Our starting design is a helical minibinder of 77 residues, set against a thioesterase domain-containing protein from Bacteroidota. All structures and binding effects here are computational predictions, with no experimental measurement behind them.

The target sequence: MKELKASKTFAIRFSEVDSMNVVWHGSYPLYFEDAREAFGKEYGLEYMGFFDHGYFAPLVDLSFHYKKPIKYGMTPRIDIIYRPTEAAKIVFDYEIHDAEDDSLIATGHSVQVFMDLNYQLVWDNPPFYQQWKERWEQVDKK

The starting binder: SEIDELERAIEESLRTGDYSREALQKAINRAFKIVFGEPGMARHPDSYFAVLAEAHDNRKGAFEKALSLARAMKAAQ

Predicted starting complex, target first:
Amino acid sequence: MKELKASKTFAIRFSEVDSMNVVWHGSYPLYFEDAREAFGKEYGLEYMGFFDHGYFAPLVDLSFHYKKPIKYGMTPRIDIIYRPTEAAKIVFDYEIHDAEDDSLIATGHSVQVFMDLNYQLVWDNPPFYQQWKERWEQVDKK
Amino acid sequence: SEIDELERAIEESLRTGDYSREALQKAINRAFKIVFGEPGMARHPDSYFAVLAEAHDNRKGAFEKALSLARAMKAAQ
């Protein structure tokens, strides 16, 4: 099955670095959020649509591992990869690379579940998400 | 207490092997009310989300994490 992947090169803001010109680690979740937003636009899985369908999709797990620091002046690229699952959850893996030499800077992982508007865990895939999964699974089914 | 009731319900599910969606949903709903029901800061919200993260793949494991959460909250009383 073909991998569903989106990529985004981003610039480091001066406000994101500490006195050593190194990106503060609290900025990484924001980079991952931007990547999820880019993925959603590219593949038609946008967060604003979840609420319109009667769901929230909260993050229930987020982790990342640093390989080397990001410094002001670097040009990082974040890659977000959808990990298929039959369960009613959205799983992503992330890689941050230096866009100039493709060296690995960091990795990440996230899991979202669905909740209804009464904050109850949703056990079965929402119909819109099941249809989305089926659409993209069919693209590489050969 | 609500924490004691949650702990006992989870222990009963683990003892009897009742890992149904219905039983786990009840535990999750009770935990939600306790973790987020107090004014100010939530009690161990990361542990609550860890239960949700495992719920689809391993309901027994989710119950075990919920038990650990209940016991941590009880010890802080």

The binder lies mostly against target loops. Its R21, L24 and Q25 on helix 2, A55 and H56 on helix 3, and R59 on helix 4 gather around the target's W123. Further along, binder F49, L52 and A53 cover V60 on a target strand. Salt bridges join binder R21 to target D124, and binder D57 to target K89. Every change we make is to the binder, and the best version so far is our working design.

We begin with H to F at position 56, on helix 3. This is predicted to make the binder much less potent. The histidine rests against target A87, A88 and W123 and hydrogen-bonds to the A88 backbone. Phenylalanine offers a ring without polar atoms, and the variant finds no reliable placement, suggesting that this site needs more than a ring.

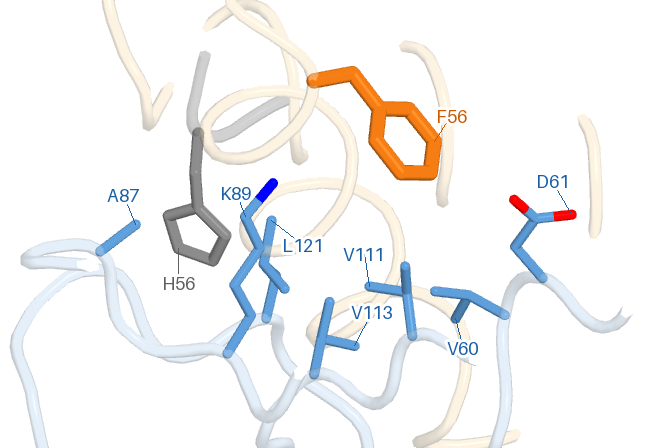
H to F at position 56, overlaid on the earlier pose near target A87, K89 and L121, with the old side chain gray, the new one orange and target residues blue. Only one of the repeated predictions is pictured each time, with dashes for its possible hydrogen bonds; a bond that most other predictions lack is treated as absent in the text.

Next come A to V at position 50 and D to N at position 57, both on helix 3. Predicted engagement fades sharply. A50 only grazes target V60, while D57 pairs with target K89. The variant has no dependable pose, and either the added bulk or the lost charge could be responsible.

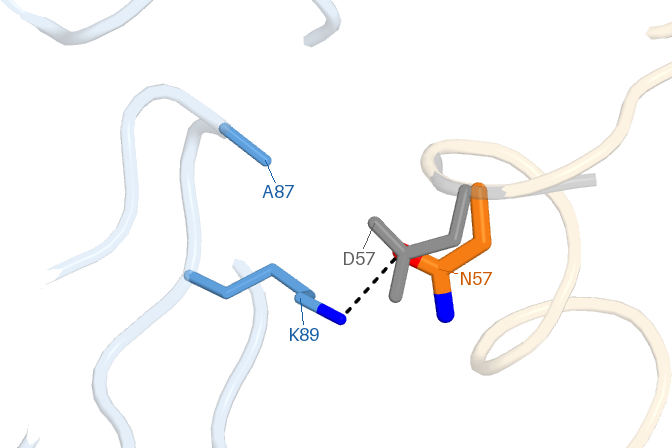
D to N at position 57, with target A87 and K89.

For A to W at position 55, also on helix 3, the computed binding outlook is strongly negative. The alanine sits against target W123, and with tryptophan the complex is no longer convincingly modelled. There is probably no room for so large a ring.

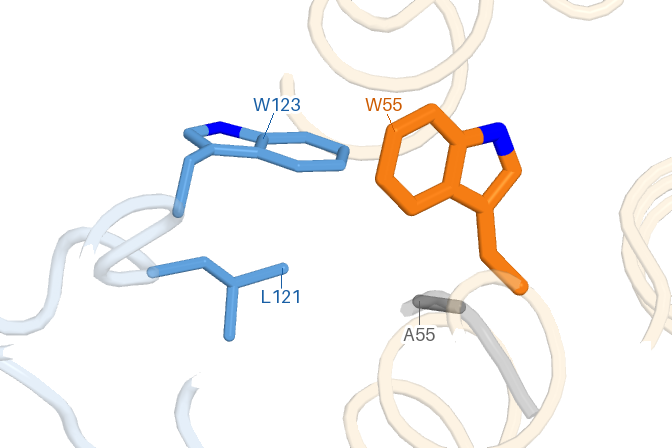
A to W at position 55, with target L121 and W123.

Now take F to H at position 32, Y to F at position 48 and F to L at position 63, on helices 2, 3 and 4 respectively. Together they seem, in the prediction, to favor complex formation, and this becomes the working design. Position 32 gives up its packing on target Y119, position 48 loses a faint touch on target M115, and position 63 makes no lasting contact either way. Meanwhile, binder Q25 settles against target Q120 and L121 and hydrogen-bonds to the L121 backbone. Helix 2 may be better seated, though we cannot credit any one change.

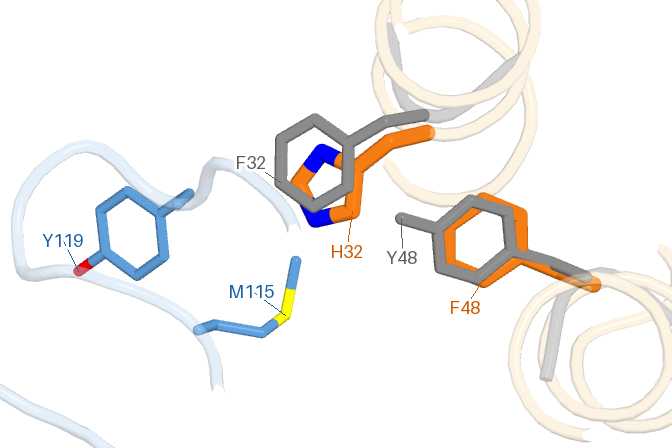
F to H at position 32 and Y to F at position 48, with target M115 and Y119.

On helix 3, L to K at position 52 with D to T at position 57 is expected to leave the binder far less potent than the working design. Lysine still reaches target V60, but brings a charge to a greasy patch. Threonine merely brushes target A87 and K89, without the salt bridge. Binder A53 and H56 gain contacts, while Q25 loses its hold on target Q120 and L121.

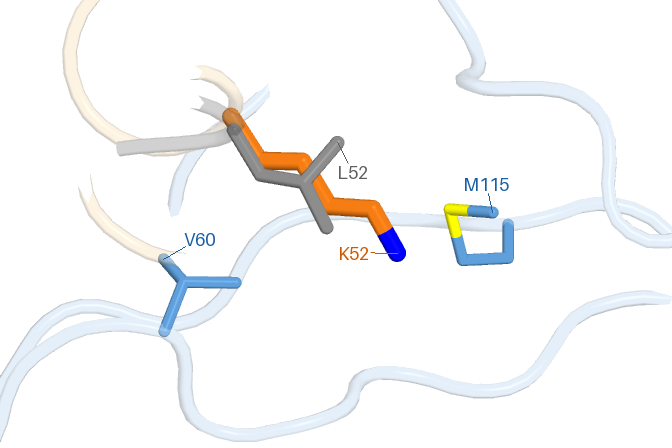
L to K at position 52, with target V60 and M115.

With A to I at position 55 and H to Y at position 56, modelled engagement drops steeply. Isoleucine touches target L121 as well as W123. Tyrosine extends to target K89, V113 and L121, and hydrogen-bonds to the backbone of V122 instead of A88. Again Q25 lets go of Q120 and L121, so the larger pair may be nudging helix 2 aside.

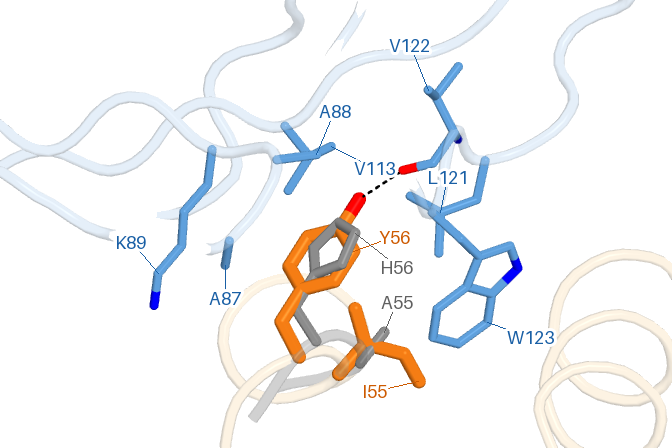
H to Y at position 56 and A to I at position 55, with target A88, L121, V122 and W123.

For R to V at position 21, on helix 2, plus H to F at position 56, the predicted outlook is much poorer. Both new residues still lie against target W123, and phenylalanine spreads onto K89, V113 and L121. But the salt bridge to target D124 and the hydrogen bond to A88 are gone, and extra packing apparently cannot replace them.

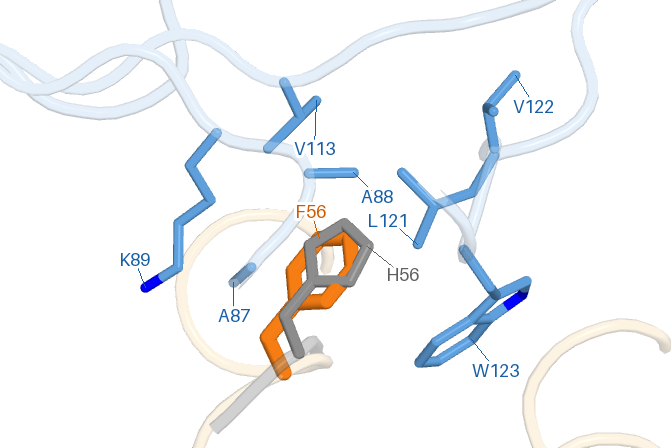
H to F at position 56, with target A88, V113, L121 and W123.

P to R at position 45, on helix 3, is predicted to favor complex formation, so we carry it forward. Neither residue stays in touch with the target, although binder H56 now also packs against target V113 and L121. Replacing proline may let the helix settle differently, but the contacts give no direct explanation.

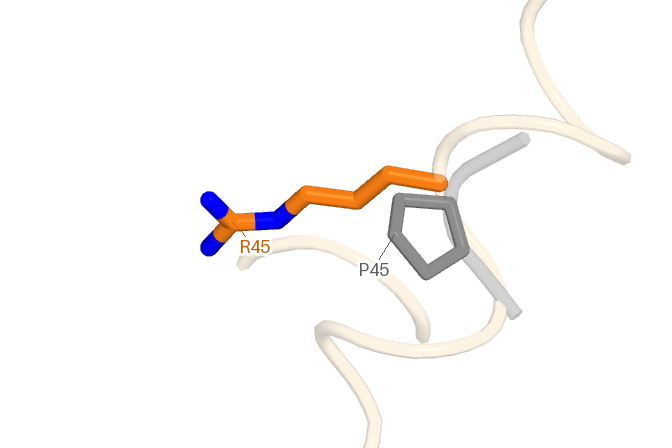
P to R at position 45, with no target residue close enough to draw.

On helix 2, N to E at position 29 and H to L at position 32 are expected to make the binder more potent, and both join the working design. N29's hydrogen bond to target Q120 gives way to a light touch. H32, by now resting on target Y119, becomes a leucine that skims M115 and Y119. Binder Q25 also loses its hydrogen bond to target W123. These thinner contacts do not explain the gain.

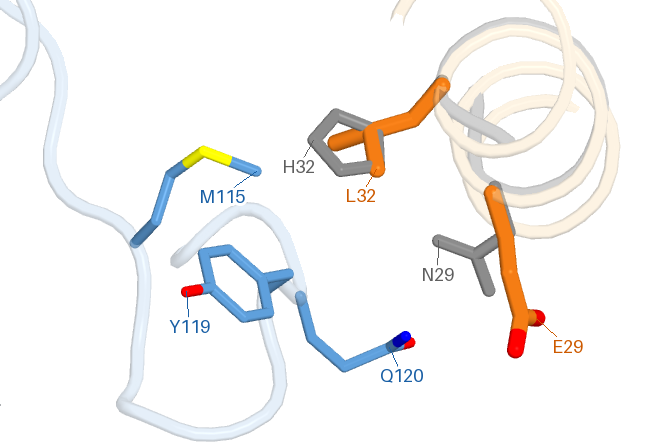
N to E at position 29 and H to L at position 32, with target M115, Y119 and Q120.

With R to Y at position 21, predicted engagement weakens greatly. Tyrosine keeps the packing on target W123 but cannot form a salt bridge with D124, and binder R59 also comes away from W123. Arginine probably suits this spot because its long chain can lie along the ring while its charged tip meets the aspartate.

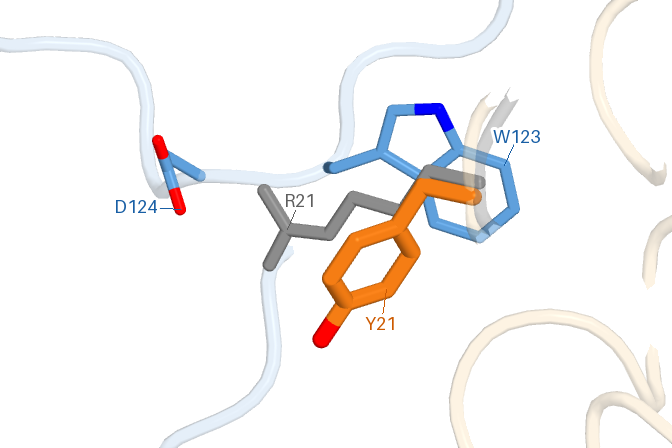
R to Y at position 21, with target W123 and D124.

For A to Q at position 53, on helix 3, the computed outlook is negative. Glutamine keeps target V60, reaches D61, and hydrogen-bonds through its backbone to K89. However, binder H56 loses the hydrogen bond it makes at this stage to the backbone of target V122. The longer side chain may disturb its neighbor's fit.

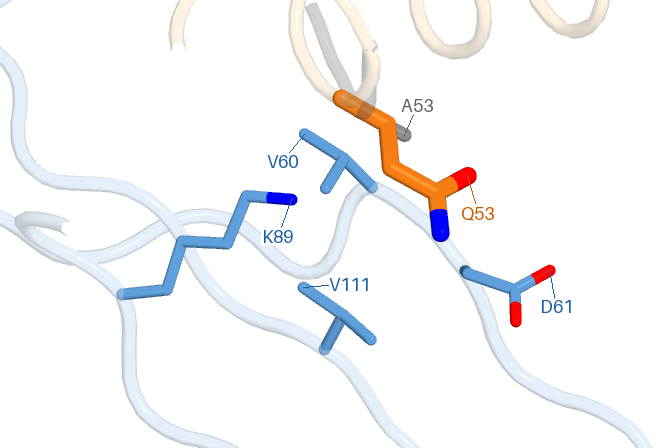
A to Q at position 53, with target V60, D61 and K89.

I to T at position 28, on helix 2, strongly disfavors complex formation in the prediction. Isoleucine just grazes target L121, and threonine loses that touch, although binder Q25, L32 and L52 gain contacts. So large a drop is hard to read from the interface alone; perhaps isoleucine also supports the binder's own hydrophobic core.

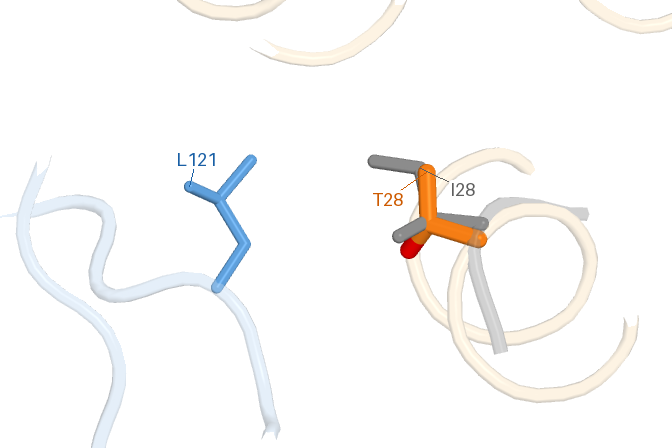
I to T at position 28, with target L121.

Combining R to M at position 21, Q to K at position 25 and H to N at position 56 is predicted to cost a great deal of potency. The original residues supply the salt bridge to target D124 and the hydrogen bonds to the L121 and V122 backbone. With them replaced, no trustworthy pose emerges, and we cannot apportion the loss.

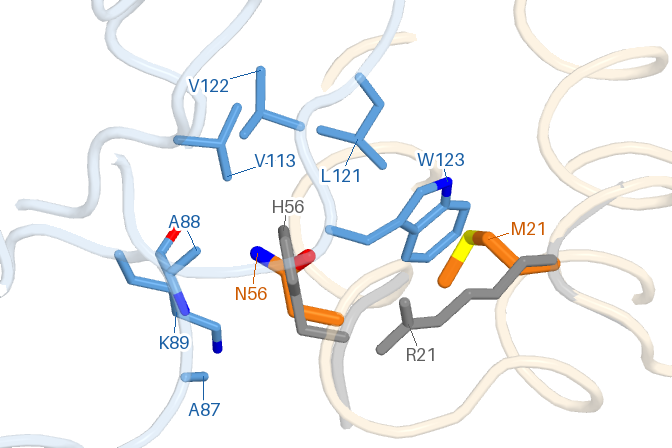
H to N at position 56 and R to M at position 21, overlaid on the earlier pose near target L121, V122 and W123.

Now consider L to I at position 24, F to I at position 49 and D to E at position 57. Modelled engagement falls a long way. Each keeps its target partner, W123, V60 and K89 respectively, though binder R59 slips off W123. Shape and reach may matter even when the chemistry is preserved.

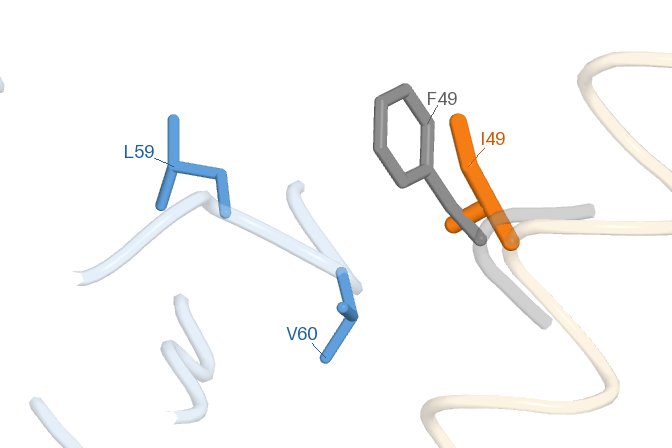
F to I at position 49, with target L59 and V60.

For H to F at position 56 with D to E at position 57, the predicted outlook is deeply unfavorable. The salt bridge to target K89 survives and phenylalanine packs broadly, but the hydrogen bond to target V122 disappears. The binder shifts, and Q25 leaves target Q120 and L121. Once more, a nonpolar ring seems a poor substitute for histidine.

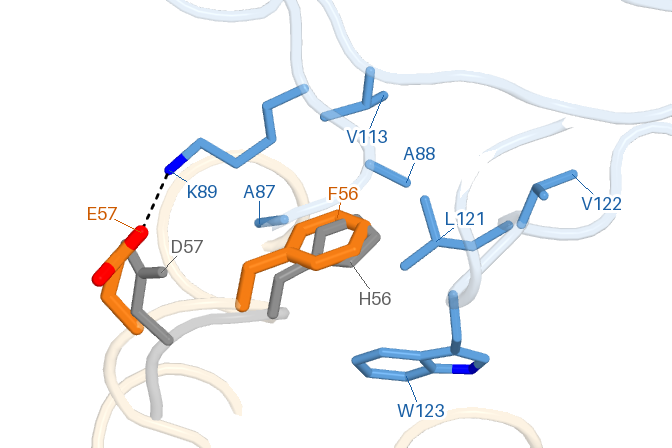
H to F at position 56 and D to E at position 57, with target K89, V122 and W123.

L to H at position 32 with A to K at position 55 is predicted to disfavor complex formation heavily. L32 skims target M115 and Y119, and A55 lies against W123; the variant has no reliable placement. Histidine at 32 was part of an earlier working design, so suspicion falls more on lysine crowding the tryptophan.

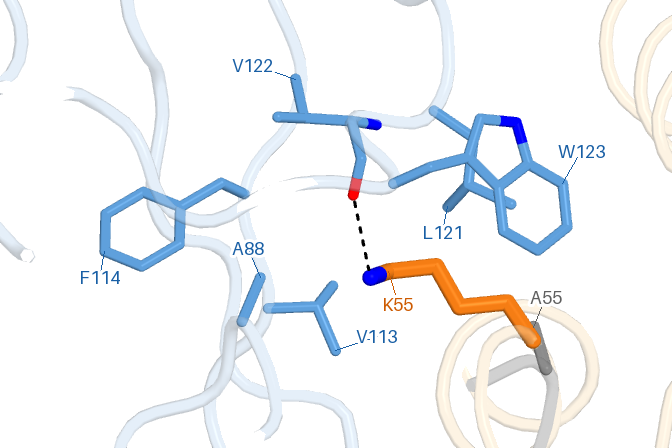
A to K at position 55, with target L121, V122 and W123.

The best design overall carries E29, L32, R45, F48 and L63. It is predicted to bind far better than the start, with a confidently modelled interface.

Its sequence: SEIDELERAIEESLRTGDYSREALQKAIERALKIVFGEPGMARHRDSFFAVLAEAHDNRKGALEKALSLARAMKAAQ

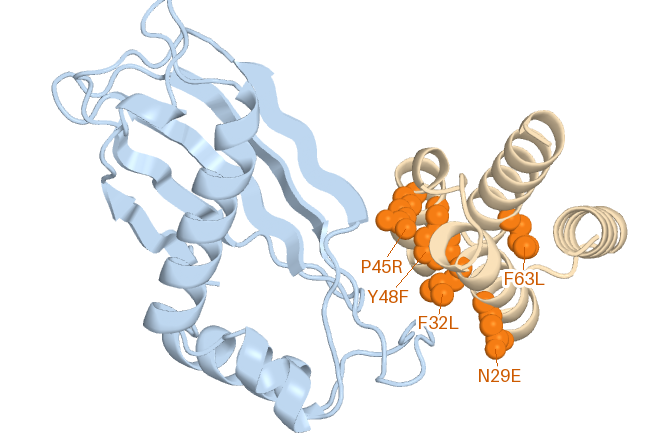
The final complex, with the target pale blue, the binder pale orange and side chains that differ from the start as orange spheres.

So what does this target want? The predictions favor a snug fit around its W123, built from binder R21, L24, A55, H56 and R59. Position 21 suits arginine, which also pairs with target D124. Position 55 should stay small, and position 56 suits histidine, which both packs and hydrogen-bonds to the target backbone. Nearby, the predictions favor Q25 bonding to the backbone of target L121, with hydrophobic I28 beside it.

Over target V60, they favor nonpolar F49, L52 and a small A53, with D57 meeting target K89, although the evidence for 49, 52 and 57 comes only from combined changes. They argue against added bulk at 53 and 55, larger rings at 56, and loss of the salt bridges. The predicted gains all come from positions at the rim of the interface or away from it, with the central residues left in place.